Shaping a helical minibinder against an Aha1-like domain

Our target was a protein from Propionibacteriales that contains an Activator of Hsp90 ATPase homologue 1/2-like C-terminal domain. The site was made mostly of loops, with a hydrophobic patch flanked by acidic side chains.

The target sequence, possibly one domain of the protein, was: MPEATGELRDGSHIAISRAFDAPIERIWAAVTDPALLQRWYGTWTGDPASGEVTLAVTSEGDTEGSPLRIDECRSPDLLRVTTLHPVFQWRLALELAETDGVTTLTLVQDFDEGDDVSSIGPGWEYYLDRLVAVETGGDLAEVNFERDYFPAQQRYYRDLGEAMTF

The starting binder, 87 residues long, was: MENEKLSEKQIKLAEKIAEAEKEFLEAIEEDVESAIELYIELAKELFELVKELSSNKKERRKNLKVVKKVMWELYQYWREVKRYLKQ

Here is the predicted structure of the unmutated complex.
Amino acid sequence: MPEATGELRDGSHIAISRAFDAPIERIWAAVTDPALLQRWYGTWTGDPASGEVTLAVTSEGDTEGSPLRIDECRSPDLLRVTTLHPVFQWRLALELAETDGVTTLTLVQDFDEGDDVSSIGPGWEYYLDRLVAVETGGDLAEVNFERDYFPAQQRYYRDLGEAMTF
Amino acid sequence: MENEKLSEKQIKLAEKIAEAEKEFLEAIEEDVESAIELYIELAKELFELVKELSSNKKERRKNLKVVKKVMWELYQYWREVKRYLKQ
Repeated sequence: MPEATGELRDGSHIAISRAFDAPIERIWAAVTDPALLQRWYGTWTGDPASGEVTLAVTSEGDTEGSPLRIDECRSPDLLRVTTLHPVFQWRLALELAETDGVTTLTLVQDFDEGDDVSSIGPGWEYYLDRLVAVETGGDLAEVNFERDYFPAQQRYYRDLGEAMTF
Repeated sequence: MENEKLSEKQIKLAEKIAEAEKEFLEAIEEDVESAIELYIELAKELFELVKELSSNKKERRKNLKVVKKVMWELYQYWREVKRYLKQ
């Protein structure tokens, strides 16, 4: 049974990491290329050079998508994005580092007061484990949200959320 | 007699949320494309009300969570209606 791995940073950030026995360029492609991203999360359309794309979380049935602003993209080791919901903005970063043939991917979310950390955290644990399954030739069907992530990890993330400072 | 009572502030917040829901749903019926402008205004009003009605950080966090959940659900409904009308 997977355990929650998220760590509180800087008062209001949650960092969730996974390690891959793969070069950094492969993992960068898995999180930025729309065809590869769709294997585990969703996809996007549009022109990234414009600074904004449309991200559809197809794993959750969203085919229309929502605007996503690209705040910083430094291939192959940093992507920072902000969801452009007209009122709520999720600020996300993907940080990659390779050492001795192992690439560590860290997803960081910068939370606002009142955000539902207890639901968001298990969701990212789940999606990152789907990425691990894809990258290792595993079966996505064995990564089961209701069985292993929510509500199983809800208390862990509620406690992290309650410890945040704003 | 009730074992748990809502404070006057909690009742006021709940009433304003319900009013916002009603106003937004009516705006969607009138013109779904322009309703998003009202959505933004209602969200700002509710966030300011949370600041006014919350006595401490814990209460503010709880009230924000409630407002954010409602506004998220309304946004998803607006997207569904918009998608339906484009068929």

Every structure and outcome here was predicted by computer, not measured.

At the start, the binder's second and third helices surrounded the target's His85, Pro86, Val87 and Phe88. Basic residues of the third helix reached the target's Glu113 to Asp116 loop, its C-terminal tail and its Asp62. Each variant was built on the best design so far, the incumbent, and compared with it. All mutations were in the binder.

1. With L64N+K65L, predicted binding was worse than that of the starting design. Leu64 had rested against the target's Glu113, and Lys65 had formed a salt bridge with its Asp116. The variant could not be placed reliably on the target, so its new contacts were unknown. Losing either the nonpolar contact or the charge pair might have mattered.

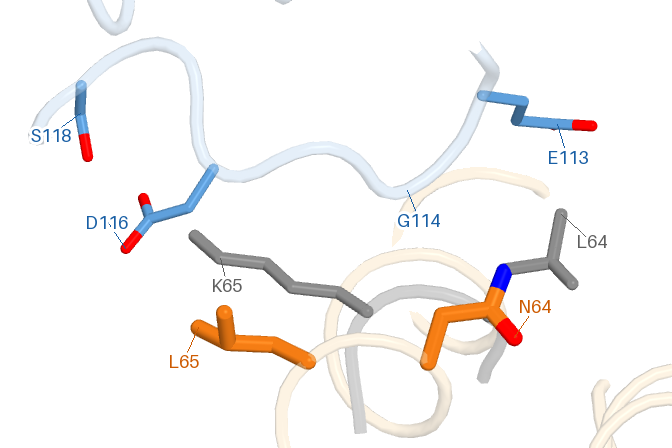
L64N+K65L is shown near target Glu113, Gly114 and Asp116, with old side chains gray, new ones orange and target residues blue. Each close-up shows one of several predicted models, with close polar atoms joined by dashes; the discussion ignores those that don't recur across predictions.

2. The predicted outcome of L64H+Y75F was a large loss of binding. Leu64 again gave way to a more polar residue, while Tyr75, which had lain against the target's His85 and Pro86, lost its hydroxyl. No trustworthy complex emerged, and the two effects could not be separated.

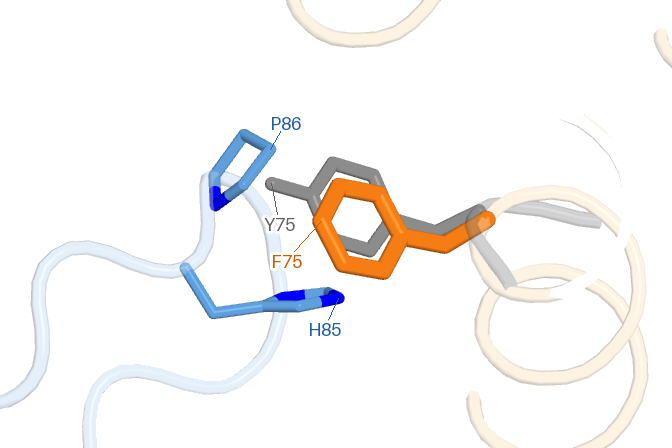
Y75F is shown beside target His85 and Pro86.

3. Our model suggested that I40F+L64V greatly hindered recognition of the target. Ile40 had touched the target's Pro86, where a phenyl ring may have been too bulky, and valine may have been too short to replace Leu64 against Glu113. With the binding mode uncertain, both ideas remained guesses.

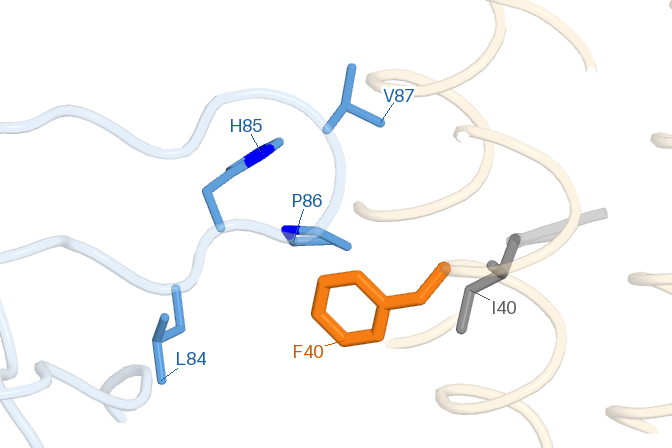
I40F is shown with the target stretch from Leu84 to Val87.

4. If tested, K68L+W72H was expected to come out behind the incumbent. Lys68 had touched the target's Phe88 and Gly114, hydrogen-bonded to the Glu113 backbone and paired with Asp115. Trp72 had covered the target's His85 and Phe88. The variant's position was unresolved, but leucine cannot make those polar bonds, and histidine offers less surface than tryptophan.

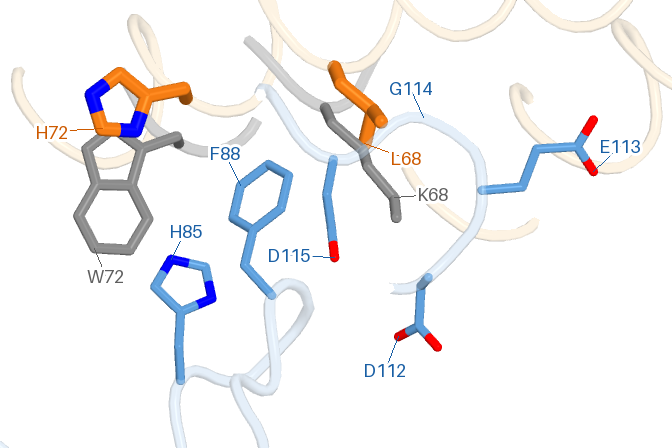
K68L+W72H is shown among target His85, Phe88 and Asp112 to Asp115.

5. Modelled binding after Y39Q+K57N+K65N+Y75H was worse than the incumbent's. Both tyrosines had sat against the target's His85 and Pro86, with Tyr39 also touching Val87 and hydrogen-bonding to His85. Lys65 had paired with Asp116, while Lys57 only grazed Glu113. No dependable arrangement was found, perhaps because aromatic surface and positive charge were removed together.

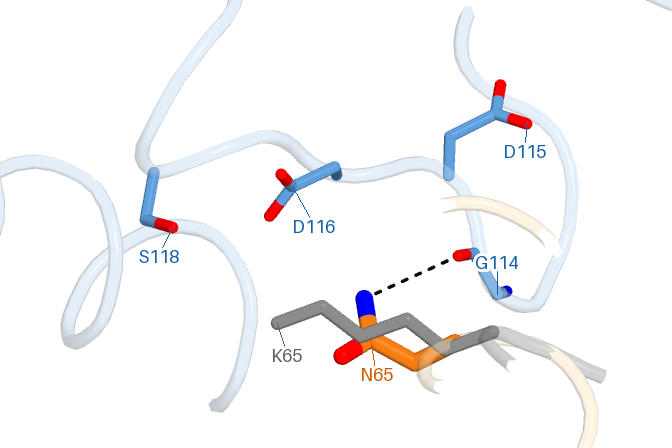
K65N is shown near target Gly114, Asp115 and Asp116.

6. The computed outcome of I40V+K86R was a gain in binding. Val40 only brushed the target's Pro86 and Val87, a lighter touch than Ile40 had on Pro86. Lys86 had held no lasting contact, whereas Arg86 formed a salt bridge with the target's Glu64. That charge pair was a plausible source of the gain, though it was not tested alone. This variant became the incumbent.

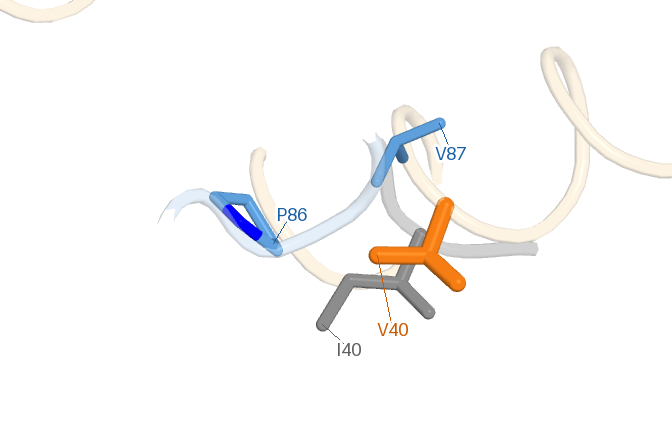
I40V is shown next to target Pro86 and Val87.

7. The model indicated that E21Q+K65T enhanced recognition. Position 21 stayed clear of the target. In the incumbent, Lys65 had simply leaned on the target's Gly114, whereas Thr65 hydrogen-bonded to that residue's backbone, and the binder's Lys69 gained contact with Asp116. A short polar side chain may have suited the exposed backbone, although removing a negative charge could also have helped against this acidic site. Both mutations were carried forward.

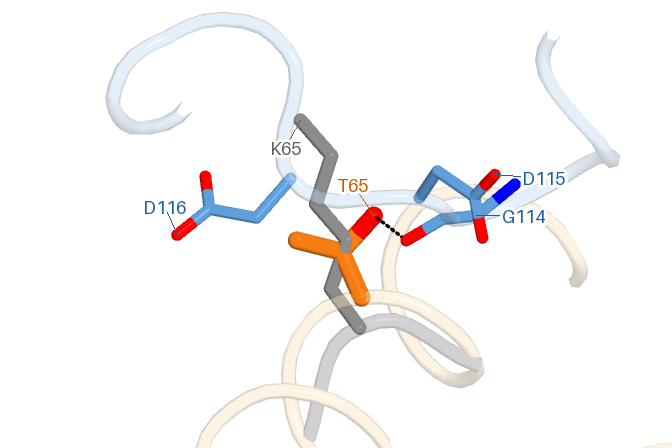
K65T is shown beside target Gly114, Asp115 and Asp116.

8. T65K+K69Y was predicted to fall behind the incumbent. The restored Lys65 formed a salt bridge with the target's Asp116, but the bond to the Gly114 backbone disappeared, and Tyr69 did not maintain Lys69's contact with Asp116. The added salt bridge apparently did not make up for what was lost.

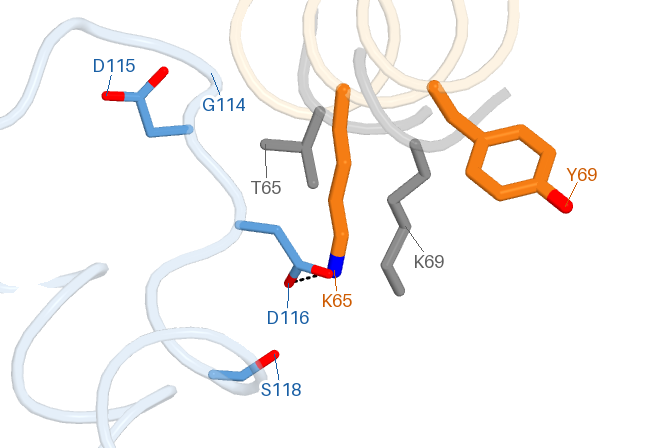
T65K+K69Y is shown near target Gly114, Asp115, Asp116 and Ser118.

9. After K57V+K68F, predicted binding was weaker than the incumbent's. Position 57 skimmed the target's Glu113 both before and after. Phe68 lay against Phe88, Asp115 and Asp116, but lacked lysine's salt bridge to Asp115 and its bond to the Glu113 backbone. Putting a nonpolar ring among carboxylates seemed the likelier cause.

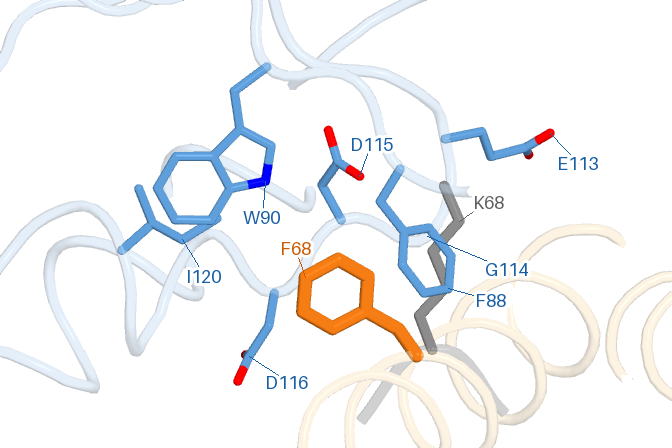
K68F is shown with target Phe88, Trp90 and Glu113 to Asp116.

10. For V40A+K68R+M71I+R79K, the computed result was a large loss of binding. Ala40 lost touch with the target, while Ile71 kept methionine's contact with the target's Phe88 and added Val87. Arg68 retained the Asp115 salt bridge but not the Glu113 backbone bond. Lys79 likewise kept its links to Asp62 and Ser66 but dropped the Gly65 backbone bond, and the binder's Lys69 left Asp116. Preserving charge had not preserved the backbone bonds, which may have contributed.

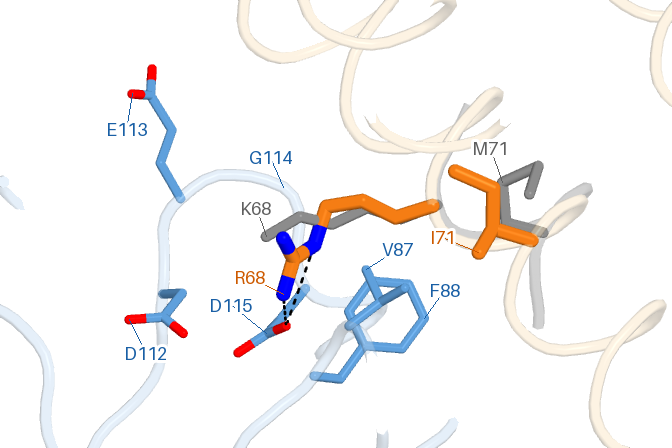
K68R+M71I is shown near target Val87, Phe88 and Asp112 to Asp115.

11. Our model suggested that E8P+V50A+S55E+K82R improved recognition. Positions 8, 50 and 55 had no regular contact with the target in either form. Lys82 had already paired with the target's Glu64; Arg82 did so too, and the binder's Arg79 now joined in. Arginine's broad guanidinium group may have favored this shared network, though the remote mutations might also have contributed. All four entered the new incumbent.

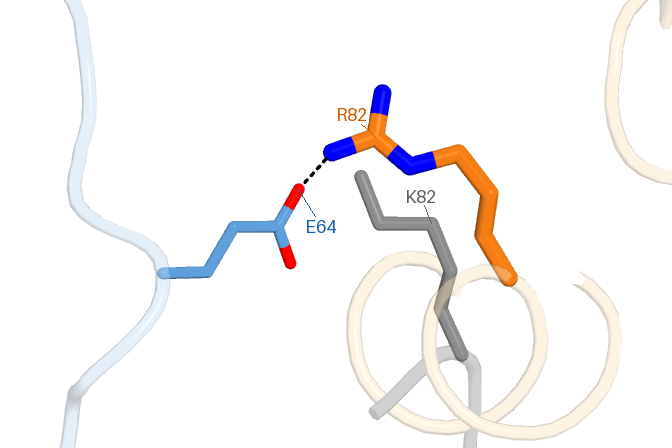
K82R is shown with target Glu64.

12. If tested, R60Q+R61F was expected to finish far behind the incumbent. Gln60 still touched the target's Glu113, but a neutral hydrogen bond replaced the salt bridge. Arg61 had bonded to the backbone of the target's Glu162 and Met164. Phe61 retained contact with Phe166 and shifted from Glu113 to Gly114, but its ring could not supply those bonds. The lost charges and anchoring to the tail probably explained the drop.

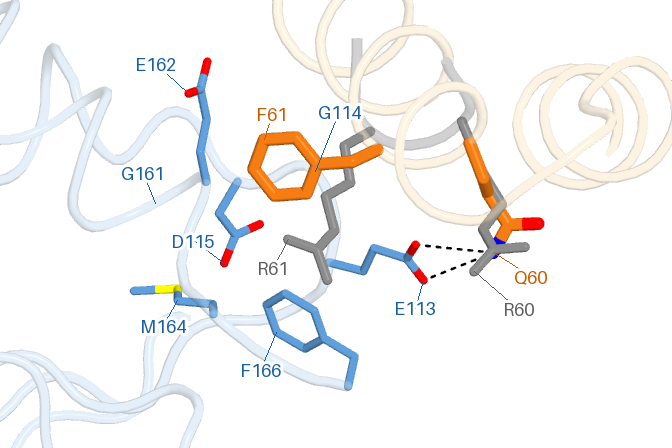
R60Q+R61F is shown with target Glu113, Gly114, Glu162, Met164 and Phe166.

13. Predicted binding after Y39H+F47Y+K68R+K69M was far worse than the incumbent's. His39 hydrogen-bonded to the target's His85 but let go of Val87. Tyr47 bonded to the Glu113 backbone, giving up phenylalanine's contacts with Val87 and Phe88. Arg68 paired with Asp112 as well as Asp115, yet again missed the Glu113 backbone, and Met69 lost Asp116. The new polar links seemed a poor trade for hydrophobic coverage.

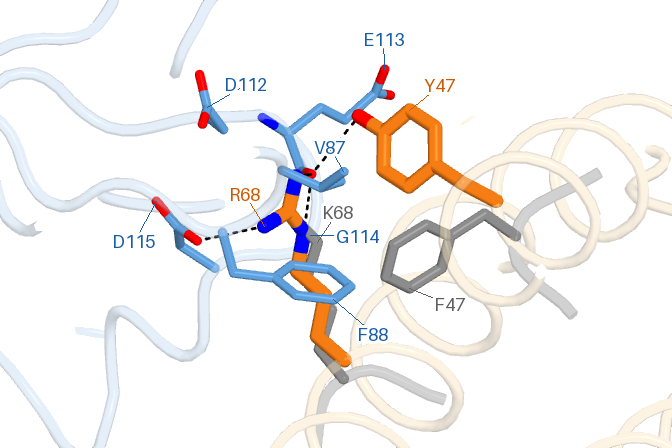
F47Y+K68R is shown among target Val87, Phe88 and Asp112 to Asp115.

14. The modelled outcome of A14L+A43G+T65I+W72L was a loss of binding. Position 14 remained outside the interface. Gly43 lost alanine's contact with the target's Val87, Ile65 touched Gly114 and Asp116 without threonine's hydrogen bond, and Leu72 held Phe88 but not His85. Elsewhere in the binder, Phe47 left Val87 and Lys68 lost its backbone bond. Tyr39 gained a bond to His85, Val40 settled against Val87 and Lys68 against Asp115, but these adjustments apparently fell short.

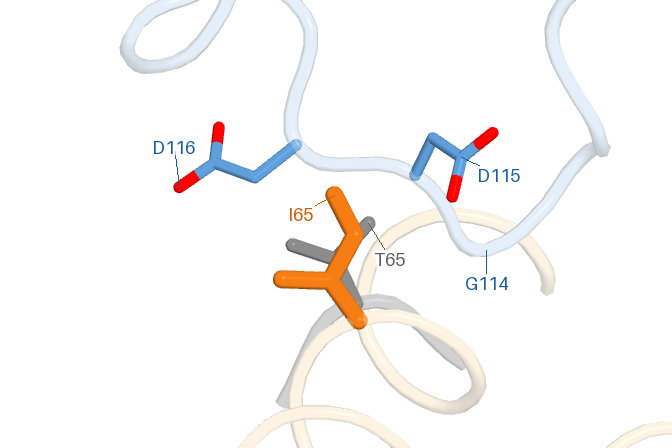
T65I is shown beside target Gly114, Asp115 and Asp116.

15. The model indicated that V40Y+R61F+W72M+R79Y severely hindered recognition. Arg61 had anchored the target's tail, Arg79 had engaged its Asp62, Glu64 and Gly65, and Trp72 had spanned His85 and Phe88. Tyrosine also added bulk where Val40 had lightly met Pro86 and Val87. No credible complex was obtained, so the loss could not be assigned to any one mutation.

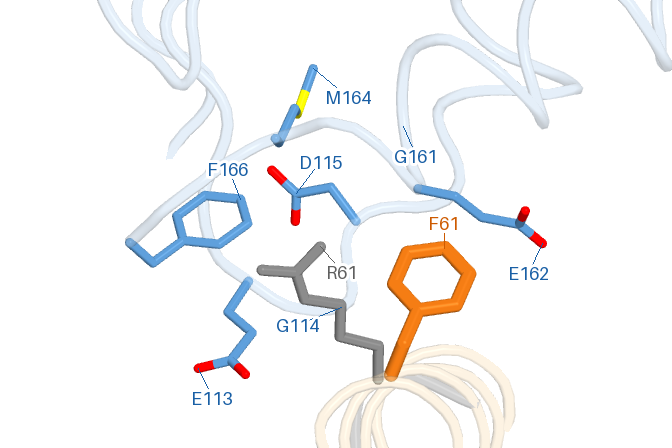
R61F is shown near target Glu113, Glu162, Met164 and Phe166.

Variant 11 was the best overall, carrying E8P+E21Q+I40V+V50A+S55E+K65T+K82R+K86R. It had a confidently modelled interface and far better predicted binding than the start, although Arg86's earlier salt bridge was no longer among its contacts.

Its sequence was: MENEKLSPKQIKLAEKIAEAQKEFLEAIEEDVESAIELYVELAKELFELAKELSENKKERRKNLTVVKKVMWELYQYWREVRRYLRQ

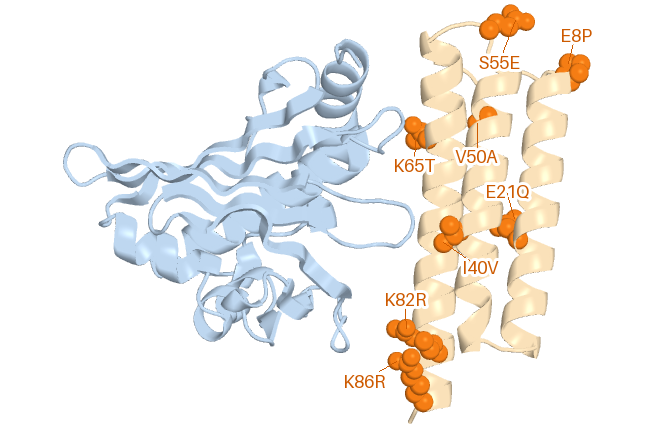
The final complex is shown with the target pale blue, the binder pale orange and side chains that differ from the start as orange spheres.

So what did this target want? Because mutations always came in groups, preferences at single positions remained inferences. Over the target's His85 to Phe88, the predictions favored aromatic binder residues, namely Tyr39, Phe47, Trp72 and Tyr75, supported by nonpolar Ile36, Ala43 and Met71 and a modest valine at position 40.

Along the target's Glu113 to Asp116 loop, they favored Arg60, Lys68 and Lys69 for positive charge, Leu64 for nonpolar contact, and Thr65 for its backbone bond. Arg61 held the target's tail, while Arg79 and Arg82 met its acidic Asp62 and Glu64 region.

The predictions argued against large rings at position 40, smaller or more polar replacements for the aromatic core, and neutral substitutes for those basic residues. Even exchanges between lysine and arginine called for care at positions 68 and 79, where the favored side chain both paired with an acid and bonded to the target's backbone.